Designing a nanobody against the toxin RelE

How can a few antibody loops satisfy a surface that mixes greasy side chains, charges of both signs and backbone groups seeking hydrogen bonds? Burying the greasy parts is generally favorable, but each polar group stripped of water needs a new partner. That was the problem posed by a patch of helix and strand on the bacterial addiction module toxin RelE.

The target sequence was: MHILTIILVRMTDKRFHLIYDTEFVVQMRSIERKYHSLIRETIEQQLVLEPDVETHNRKQLVRATTFGARWELRFDANNEFRLFYSIYPEKAEVHILAIGIKVRERLYIGGKEVKL

The starting nanobody was: EVQLVESGGGLVEAGGSLRLSCVASGLTFDTSAMAWFRQVPGQEREFVSHIIWDEVFAYYADSVKGRFTISRDNAKNAMYLQMNELKPDDTAVYYCAAAKRLSNNLDRPSDYDFWGQGTQVTVSS

In silico complex, binder last:
């Protein structure tokens, strides 16, 4: 009991490494530089400790996106940013796959409207 | 073949500044993570700073925060380290390193695939 409890506590308190896909880097170039600090801070605040826990901001997707994301993070004051990621618990990794912005109920990634 | 070539090292008095440069070839520079490490003889390489794709995604060792600034110029395939308020403890060989993996956690030498030959920085009292 105590050994298993200690092991379980360590696994639930682990920190995830953030792995950024090259498409995410390209997509960041279409976002104004004034938002880049907010994006970095949000990613690190939200995804390093409990990326696999649903909240008002973090939701598991019903189906993987065409670029392989299983999770979505929504953020900023109007929840206009959408960050798409997947989790690899055995490696303690979160893969940051895409970023988009919602404008009038339409999602844009890299400046192009997408349907998920 | 990937090559990383450092320059800009030298002798400087405490409180002074230096700017190091690293020019890369043979790699997809604008999507590679870049880093500076330093080494004193007889010790392991110490993390100084890494940068993923721009200065907003830059990370620093606590010992250099507020004094050193990492930057990159993708058009020139170059990375820089602006070192201000230098201290004798900053004396070391400074190495440029590159990794194909883009991560917020690239603070160990084993995280890097390619290395330069190093440039000496000496800070006198």

All structures and outcomes here were predicted by a model, and none was tested experimentally. Residues are numbered sequentially along each chain, without an antibody numbering scheme. At each step, a script made substitutions in the best nanobody so far, which we will call the parent.

The first step changed tyrosine 59 to arginine in CDR2 and leucine 102 to proline in CDR3. The tyrosine had rested on target Arg40 and hydrogen-bonded to Glu44, while the leucine touched target Tyr20 and Thr22. Predicted affinity decreased. Arg59 formed a salt bridge with target Glu44 but sat near the positive Arg40, and Pro102 lost Thr22. Repulsion or reduced packing may have been responsible.

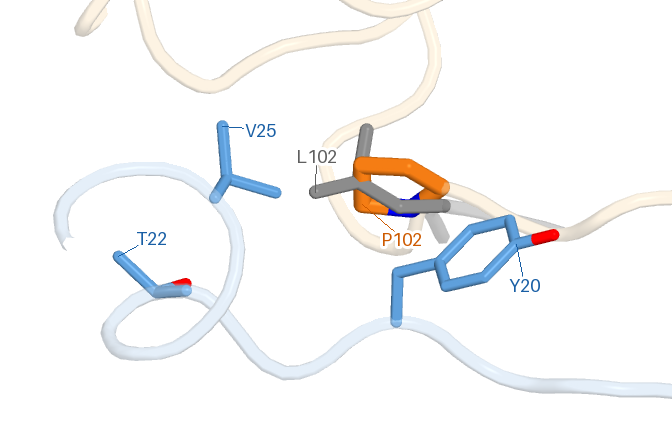
Leucine 102 to proline, with the old side chain gray, the new one orange, and target Tyr20, Thr22 and Val25 blue. In every panel, a dashed line is a polar contact in that particular model; only those that persist from model to model count as bonds in the text.

Back on the starting design, step two changed phenylalanine 57 to leucine in CDR2 and serine 103 to aspartate in CDR3. The ring had lain against target Tyr20, Met28 and Arg40, and the serine had hydrogen-bonded to the target's Leu18 backbone. The calculation disfavored the pair. Leu57 no longer reached Met28, and Asp103 traded the Leu18 bond for one to target His17, which lost its bond to binder Asn105. Either change could have loosened the fit.

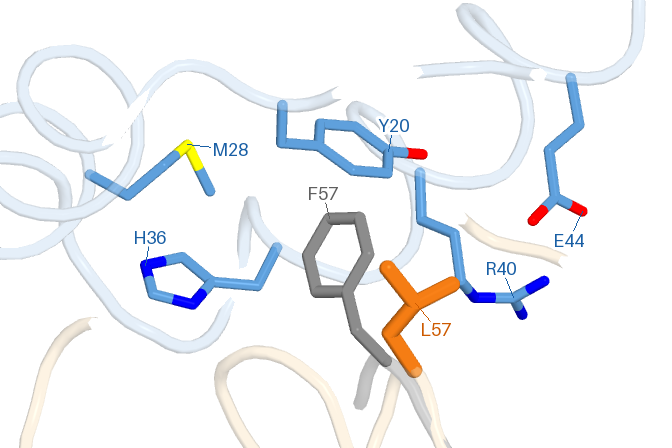
Phenylalanine 57 to leucine, near target Tyr20, Met28 and Arg40.

Step three changed that same phenylalanine 57 to valine, along with arginine 101 to lysine in CDR3, where the arginine touched target Ile19 and paired with Glu93. Predicted affinity fell sharply. Lysine kept those contacts, but Val57 lost target Tyr20 and Met28, and binder Val56 let go of Arg40. The missing ring seemed the likelier cause.

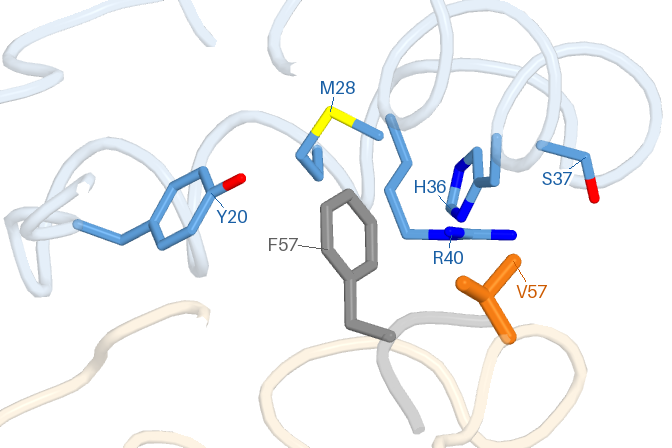
Phenylalanine 57 to valine, with target Tyr20, Met28, His36 and Arg40.

Next came leucine 102 to tyrosine and serine 103 to threonine, at the positions that met target Tyr20, Thr22 and the Leu18 backbone. This variant badly underperformed in silico. The model could not place it reliably, so crowding by the larger side chains was only a guess.

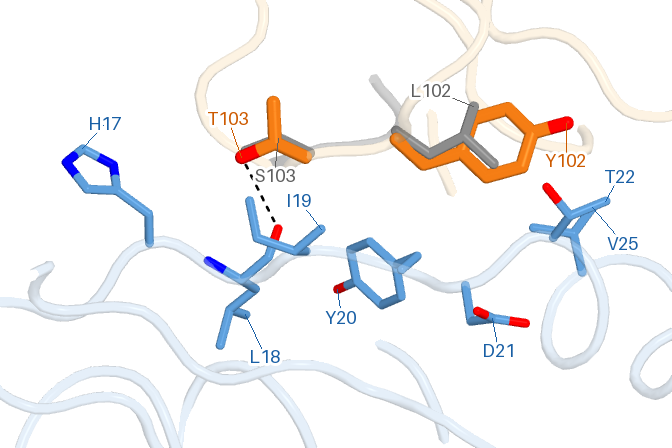
Leucine 102 to tyrosine and serine 103 to threonine, beside target Leu18, Tyr20 and Thr22.

Step five changed valine 56 to isoleucine and tyrosine 59 to leucine, both in CDR2. The valine had leaned on target His36 and Arg40, and the tyrosine had met Arg40 and Glu44. The pair was predicted to impair binding severely. Ile56 kept a backbone hydrogen bond to Arg40 but shifted its packing toward target Ser37, while Leu59 found no lasting partner. Losing packing on Arg40 at both positions plausibly hurt.

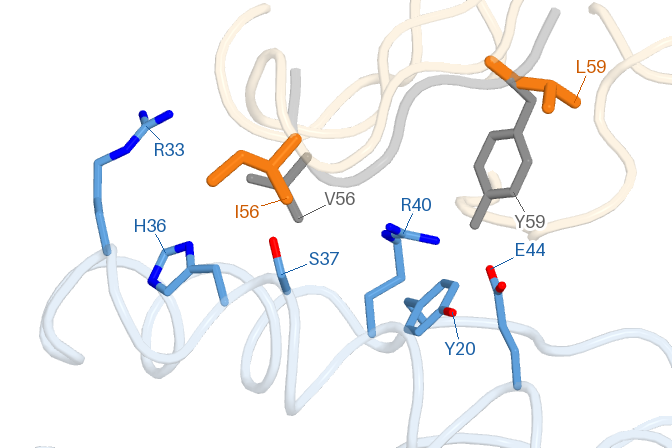
Valine 56 to isoleucine and tyrosine 59 to leucine, with target His36, Ser37, Arg40 and Glu44.

In step six, the substitutions were serine 103 to proline and asparagine 104 to lysine. Both CDR3 residues had hydrogen-bonded to the backbone of target Leu18, the asparagine through its main chain as well as its side chain. The calculation strongly disfavored the variant and gave no trustworthy binding geometry. Disrupted bonding along the target strand was a possible reason.

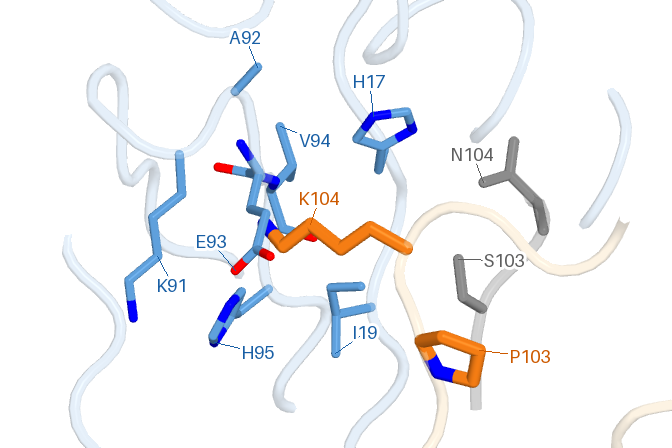
Serine 103 to proline and asparagine 104 to lysine, laid onto the parent's pose near target His17, Ile19 and Glu93.

Step seven changed serine 32 to histidine in CDR1 and tryptophan 53 to glycine in CDR2. The serine had no stable target contact, whereas the tryptophan covered target Tyr20, Phe24 and Val25. Predicted affinity increased, and this design became the parent. His32 made no lasting contact and Gly53 only grazed Val25, but binder Phe57 now reached Phe24. Removing the bulky indole may have let the loop settle more closely, although neither substitution was tested alone.

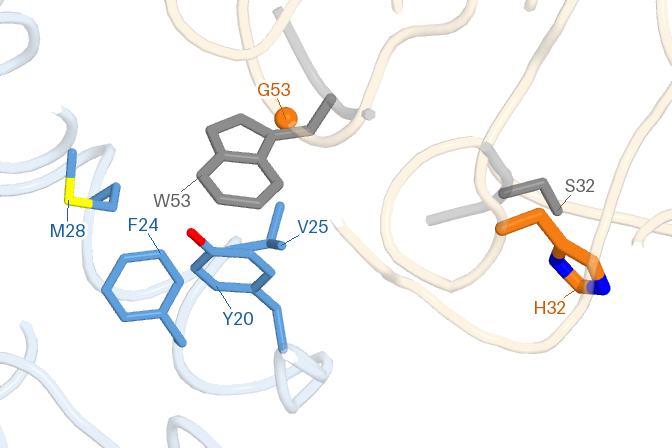
Tryptophan 53 to glycine and serine 32 to histidine, with target Tyr20, Phe24, Val25 and Met28.

On this parent, step eight changed phenylalanine 57 to arginine and tyrosine 59 to glutamine. The phenylalanine had touched target Tyr20, Phe24, Met28 and Arg40, and the tyrosine Arg40 and Glu44. The result underperformed by a wide margin in silico and could not be positioned with confidence. A positive charge probably suited neither the hydrophobic patch nor the neighboring arginine.

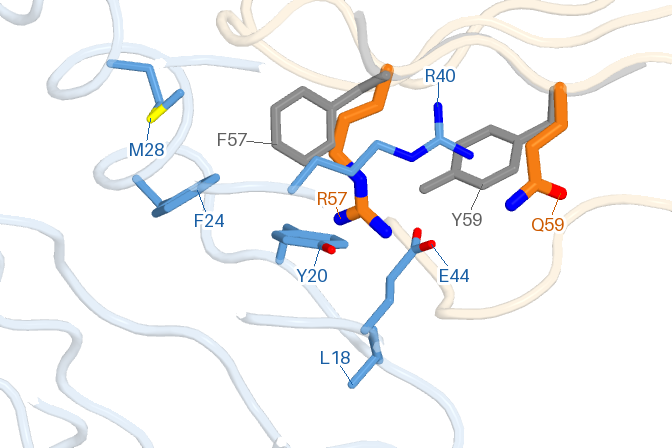
Phenylalanine 57 to arginine and tyrosine 59 to glutamine, laid onto the parent's pose near target Phe24, Met28 and Arg40.

Step nine changed tyrosine 59 to aspartate, beside target Arg40 and Glu44, and leucine 102 to phenylalanine, against target Tyr20 and Thr22. These substitutions were predicted to impair binding. Yet Asp59 made a salt bridge with Arg40, Phe102 added target Val25, and binder Asp30 engaged target Arg29 more closely. The contacts did not explain the decline.

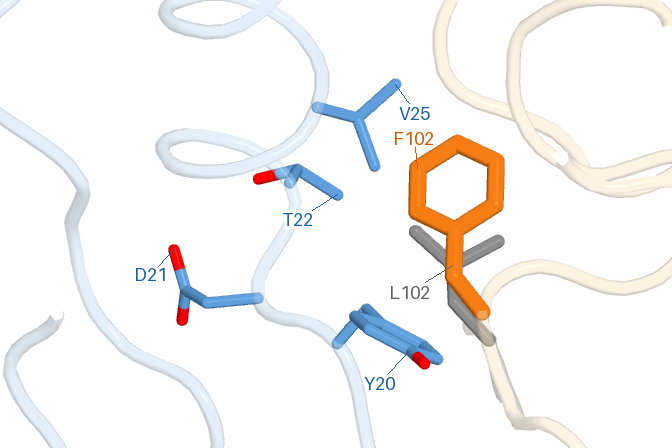
Leucine 102 to phenylalanine, beside target Tyr20, Thr22 and Val25.

Then came valine 56 to proline and tyrosine 59 to serine. In this parent the valine touched target His36, Ser37 and Arg40, and the tyrosine still met Arg40 and Glu44. Predicted affinity was essentially unchanged, so the parent stayed. Pro56 retained His36 and the backbone bond to Arg40, and Ser59 hydrogen-bonded to that arginine, perhaps offsetting the lost packing.

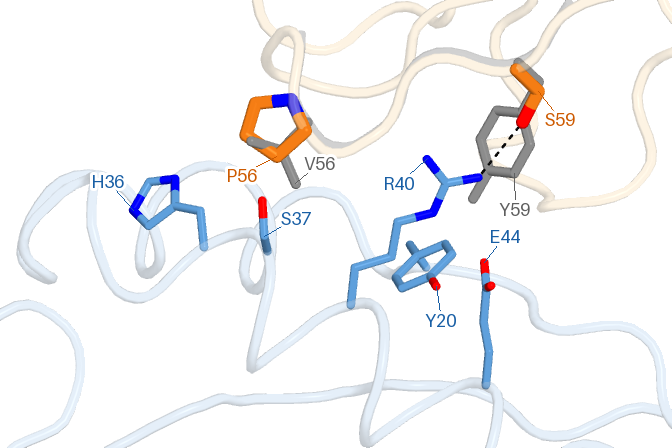
Valine 56 to proline and tyrosine 59 to serine, with target His36, Arg40 and Glu44.

Step eleven combined tyrosine 59 to glutamine with asparagine 104 to methionine, altering the partners of target Arg40 and Glu44 on the helix and Leu18 on the strand. It was heavily disfavored by the calculation, and no dependable complex emerged. Methionine cannot reproduce the hydrogen bonding of an amide side chain, which may have contributed.

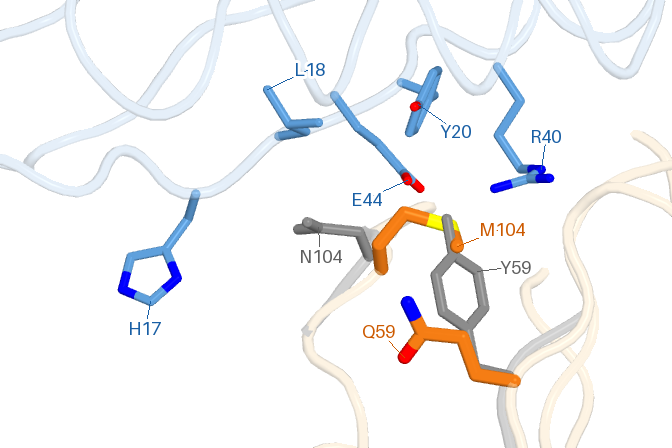
Tyrosine 59 to glutamine and asparagine 104 to methionine, with target Leu18, Arg40 and Glu44.

Step twelve changed isoleucine 52 to valine and glutamate 55 to methionine in CDR2. The isoleucine had touched target Tyr20, and the glutamate had formed a salt bridge with target Arg33. Predicted affinity decreased greatly. Val52 kept Tyr20, but the salt bridge vanished, and binder Val56, Ala58 and Tyr59 each lost an interaction with target Arg40. That wider loosening may have mattered more than the missing charge.

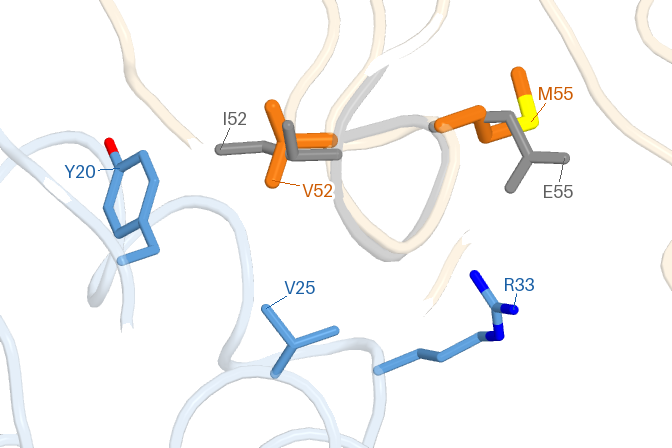
Isoleucine 52 to valine and glutamate 55 to methionine, with target Tyr20, Val25 and Arg33.

For step thirteen, the changes were valine 56 to threonine, against target His36, Ser37 and Arg40, and asparagine 104 to tryptophan, against target Leu18. The variant fell far short of the parent in silico, and its placement was uncertain. A large indole was presumably a poor replacement for a small amide bonded to the strand.

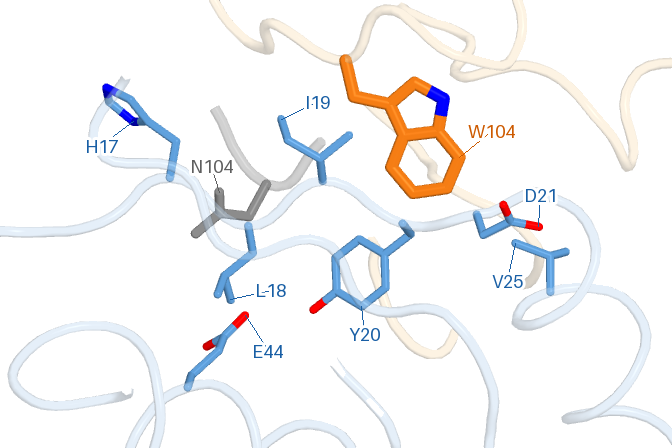
Asparagine 104 to tryptophan, laid onto the parent's pose near target His17, Leu18 and Tyr20.

Step fourteen changed tyrosine 59 to glutamate and arginine 101 to asparagine. The tyrosine had spanned target Arg40 and Glu44, and the arginine had met target Ile19 and Glu93. A large loss of affinity was predicted. Glu59 paired with Arg40 but lay near the negative Glu44, while Asn101 kept Ile19 and lost the salt bridge. Both electrostatic changes could have been costly.

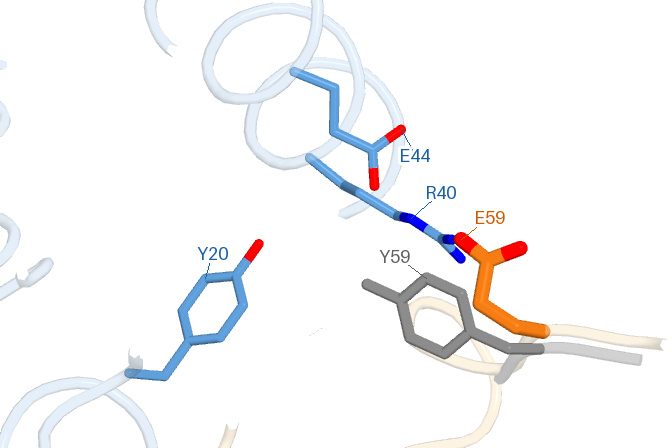
Tyrosine 59 to glutamate, with target Tyr20, Arg40 and Glu44.

The next step changed phenylalanine 57 to lysine, on the target's patch of Tyr20, Phe24 and Met28, and arginine 101 to lysine, opposite target Glu93. The calculation strongly disfavored it and settled on no reliable arrangement. Since Lys101 had preserved its contacts in step three, suspicion fell mainly on exchanging the ring for a charge.

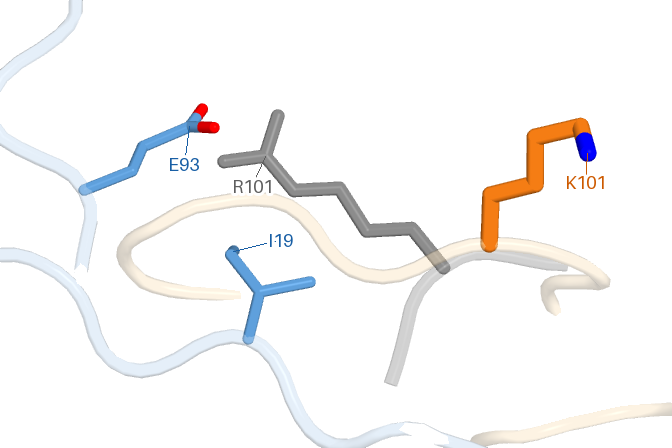
Arginine 101 to lysine, laid onto the parent's pose beside target Ile19 and Glu93.

Step sixteen paired valine 56 to proline, against target His36, Ser37 and Arg40, with asparagine 104 to leucine, at target Leu18. This was predicted to impair binding greatly, and the geometry was left in doubt. Pro56 had been tolerated in step ten, which pointed toward the leucine: it resembles asparagine in size, but its side chain cannot form hydrogen bonds.

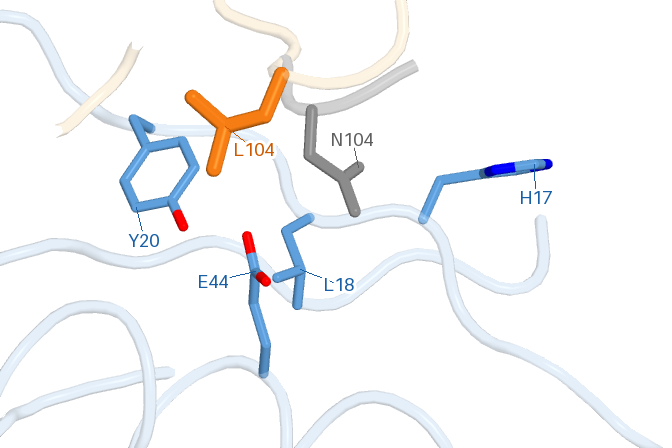
Asparagine 104 to leucine, laid onto the parent's pose near target His17, Leu18 and Tyr20.

Step seventeen changed glutamate 55 to asparagine and asparagine 104 to aspartate. The glutamate had paired with target Arg33, and the asparagine had bonded to the target's Leu18 backbone. The variant outperformed the parent in silico and replaced it. Asp104 kept the Leu18 bonds and added packing on target His17, while the Arg33 salt bridge and the bond from binder Tyr59 to target Glu44 disappeared. A closer fit along the strand may have outweighed those losses, though the gain belonged to the pair.

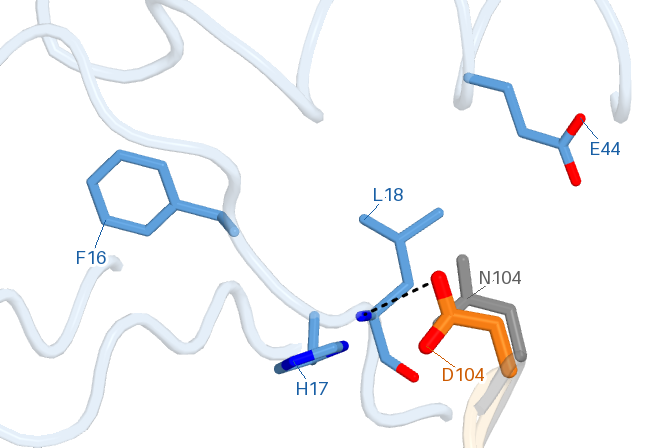
Asparagine 104 to aspartate, with target Phe16, His17 and Leu18.

From there, step eighteen changed phenylalanine 29 to isoleucine in CDR1 and aspartate 107 to serine in CDR3. Neither residue had consistently touched the target. The calculation showed no clear preference, and the parent was kept. The replacements also made no lasting contact, which probably explained the tie, although binder Thr31 and Asp104 lost their packing on target Thr22 and His17, respectively.

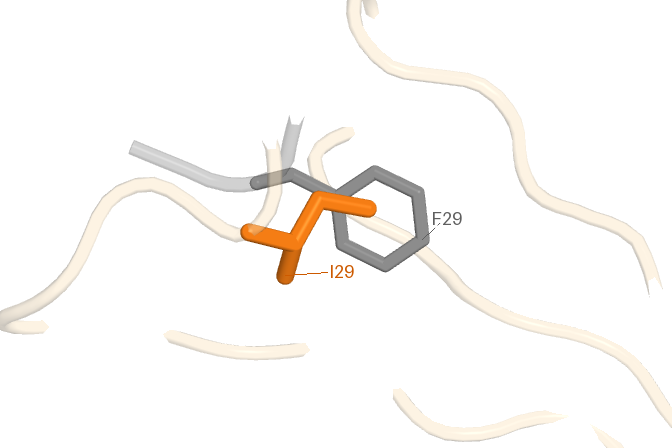
Phenylalanine 29 to isoleucine, with no target residue close enough to be drawn.

The best design was therefore the one from step seventeen. It carried serine 32 to histidine, tryptophan 53 to glycine, glutamate 55 to asparagine and asparagine 104 to aspartate. It far outperformed the starting nanobody in silico, and its interface was predicted with confidence.

Its sequence was: EVQLVESGGGLVEAGGSLRLSCVASGLTFDTHAMAWFRQVPGQEREFVSHIIGDNVFAYYADSVKGRFTISRDNAKNAMYLQMNELKPDDTAVYYCAAAKRLSDNLDRPSDYDFWGQGTQVTVSS

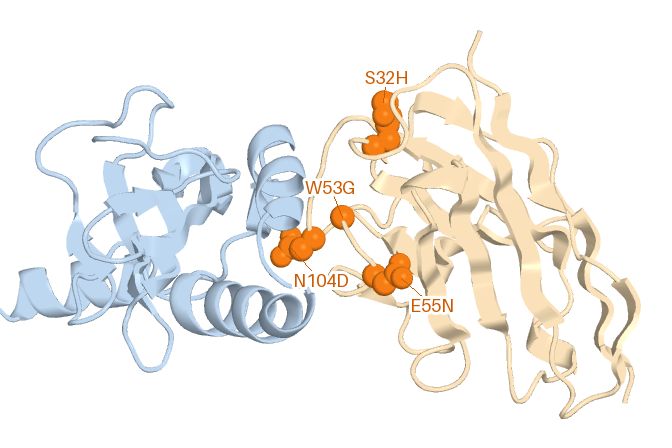
The whole final complex, with the target pale blue, the binder pale orange and the side chains that differ from the start as orange spheres.

So what did this target want from a binder? Because substitutions came in pairs, the lessons for single positions are inferences. In CDR2, the predictions favored phenylalanine at 57, seated on target Tyr20, Phe24 and Met28, together with glycine at 53 and its CDR1 companion, histidine at 32. They also favored holding target Arg40 through backbone hydrogen bonds from binder positions 56 and 58 and a neutral, hydroxyl-bearing residue at 59. Tyrosine served there, and serine was tolerated alongside Pro56. The salt bridge to target Arg33 was dispensable.

In CDR3, the predictions favored Leu102 and Ser103, followed by a short polar side chain at 104, with aspartate in the best design. These residues hydrogen-bonded to the target's backbone at Tyr20 and Leu18, while binder Asn105 met target His17. Salt bridges from binder Arg101 to target Glu93 and from binder Asp30 to target Arg29 rounded out the interface.

The features to avoid, as far as the predictions went, were a smaller or charged residue at binder position 57, a charge of either sign at 59, where the target presents both, a ring at 102, and a long or hydrophobic side chain at 104.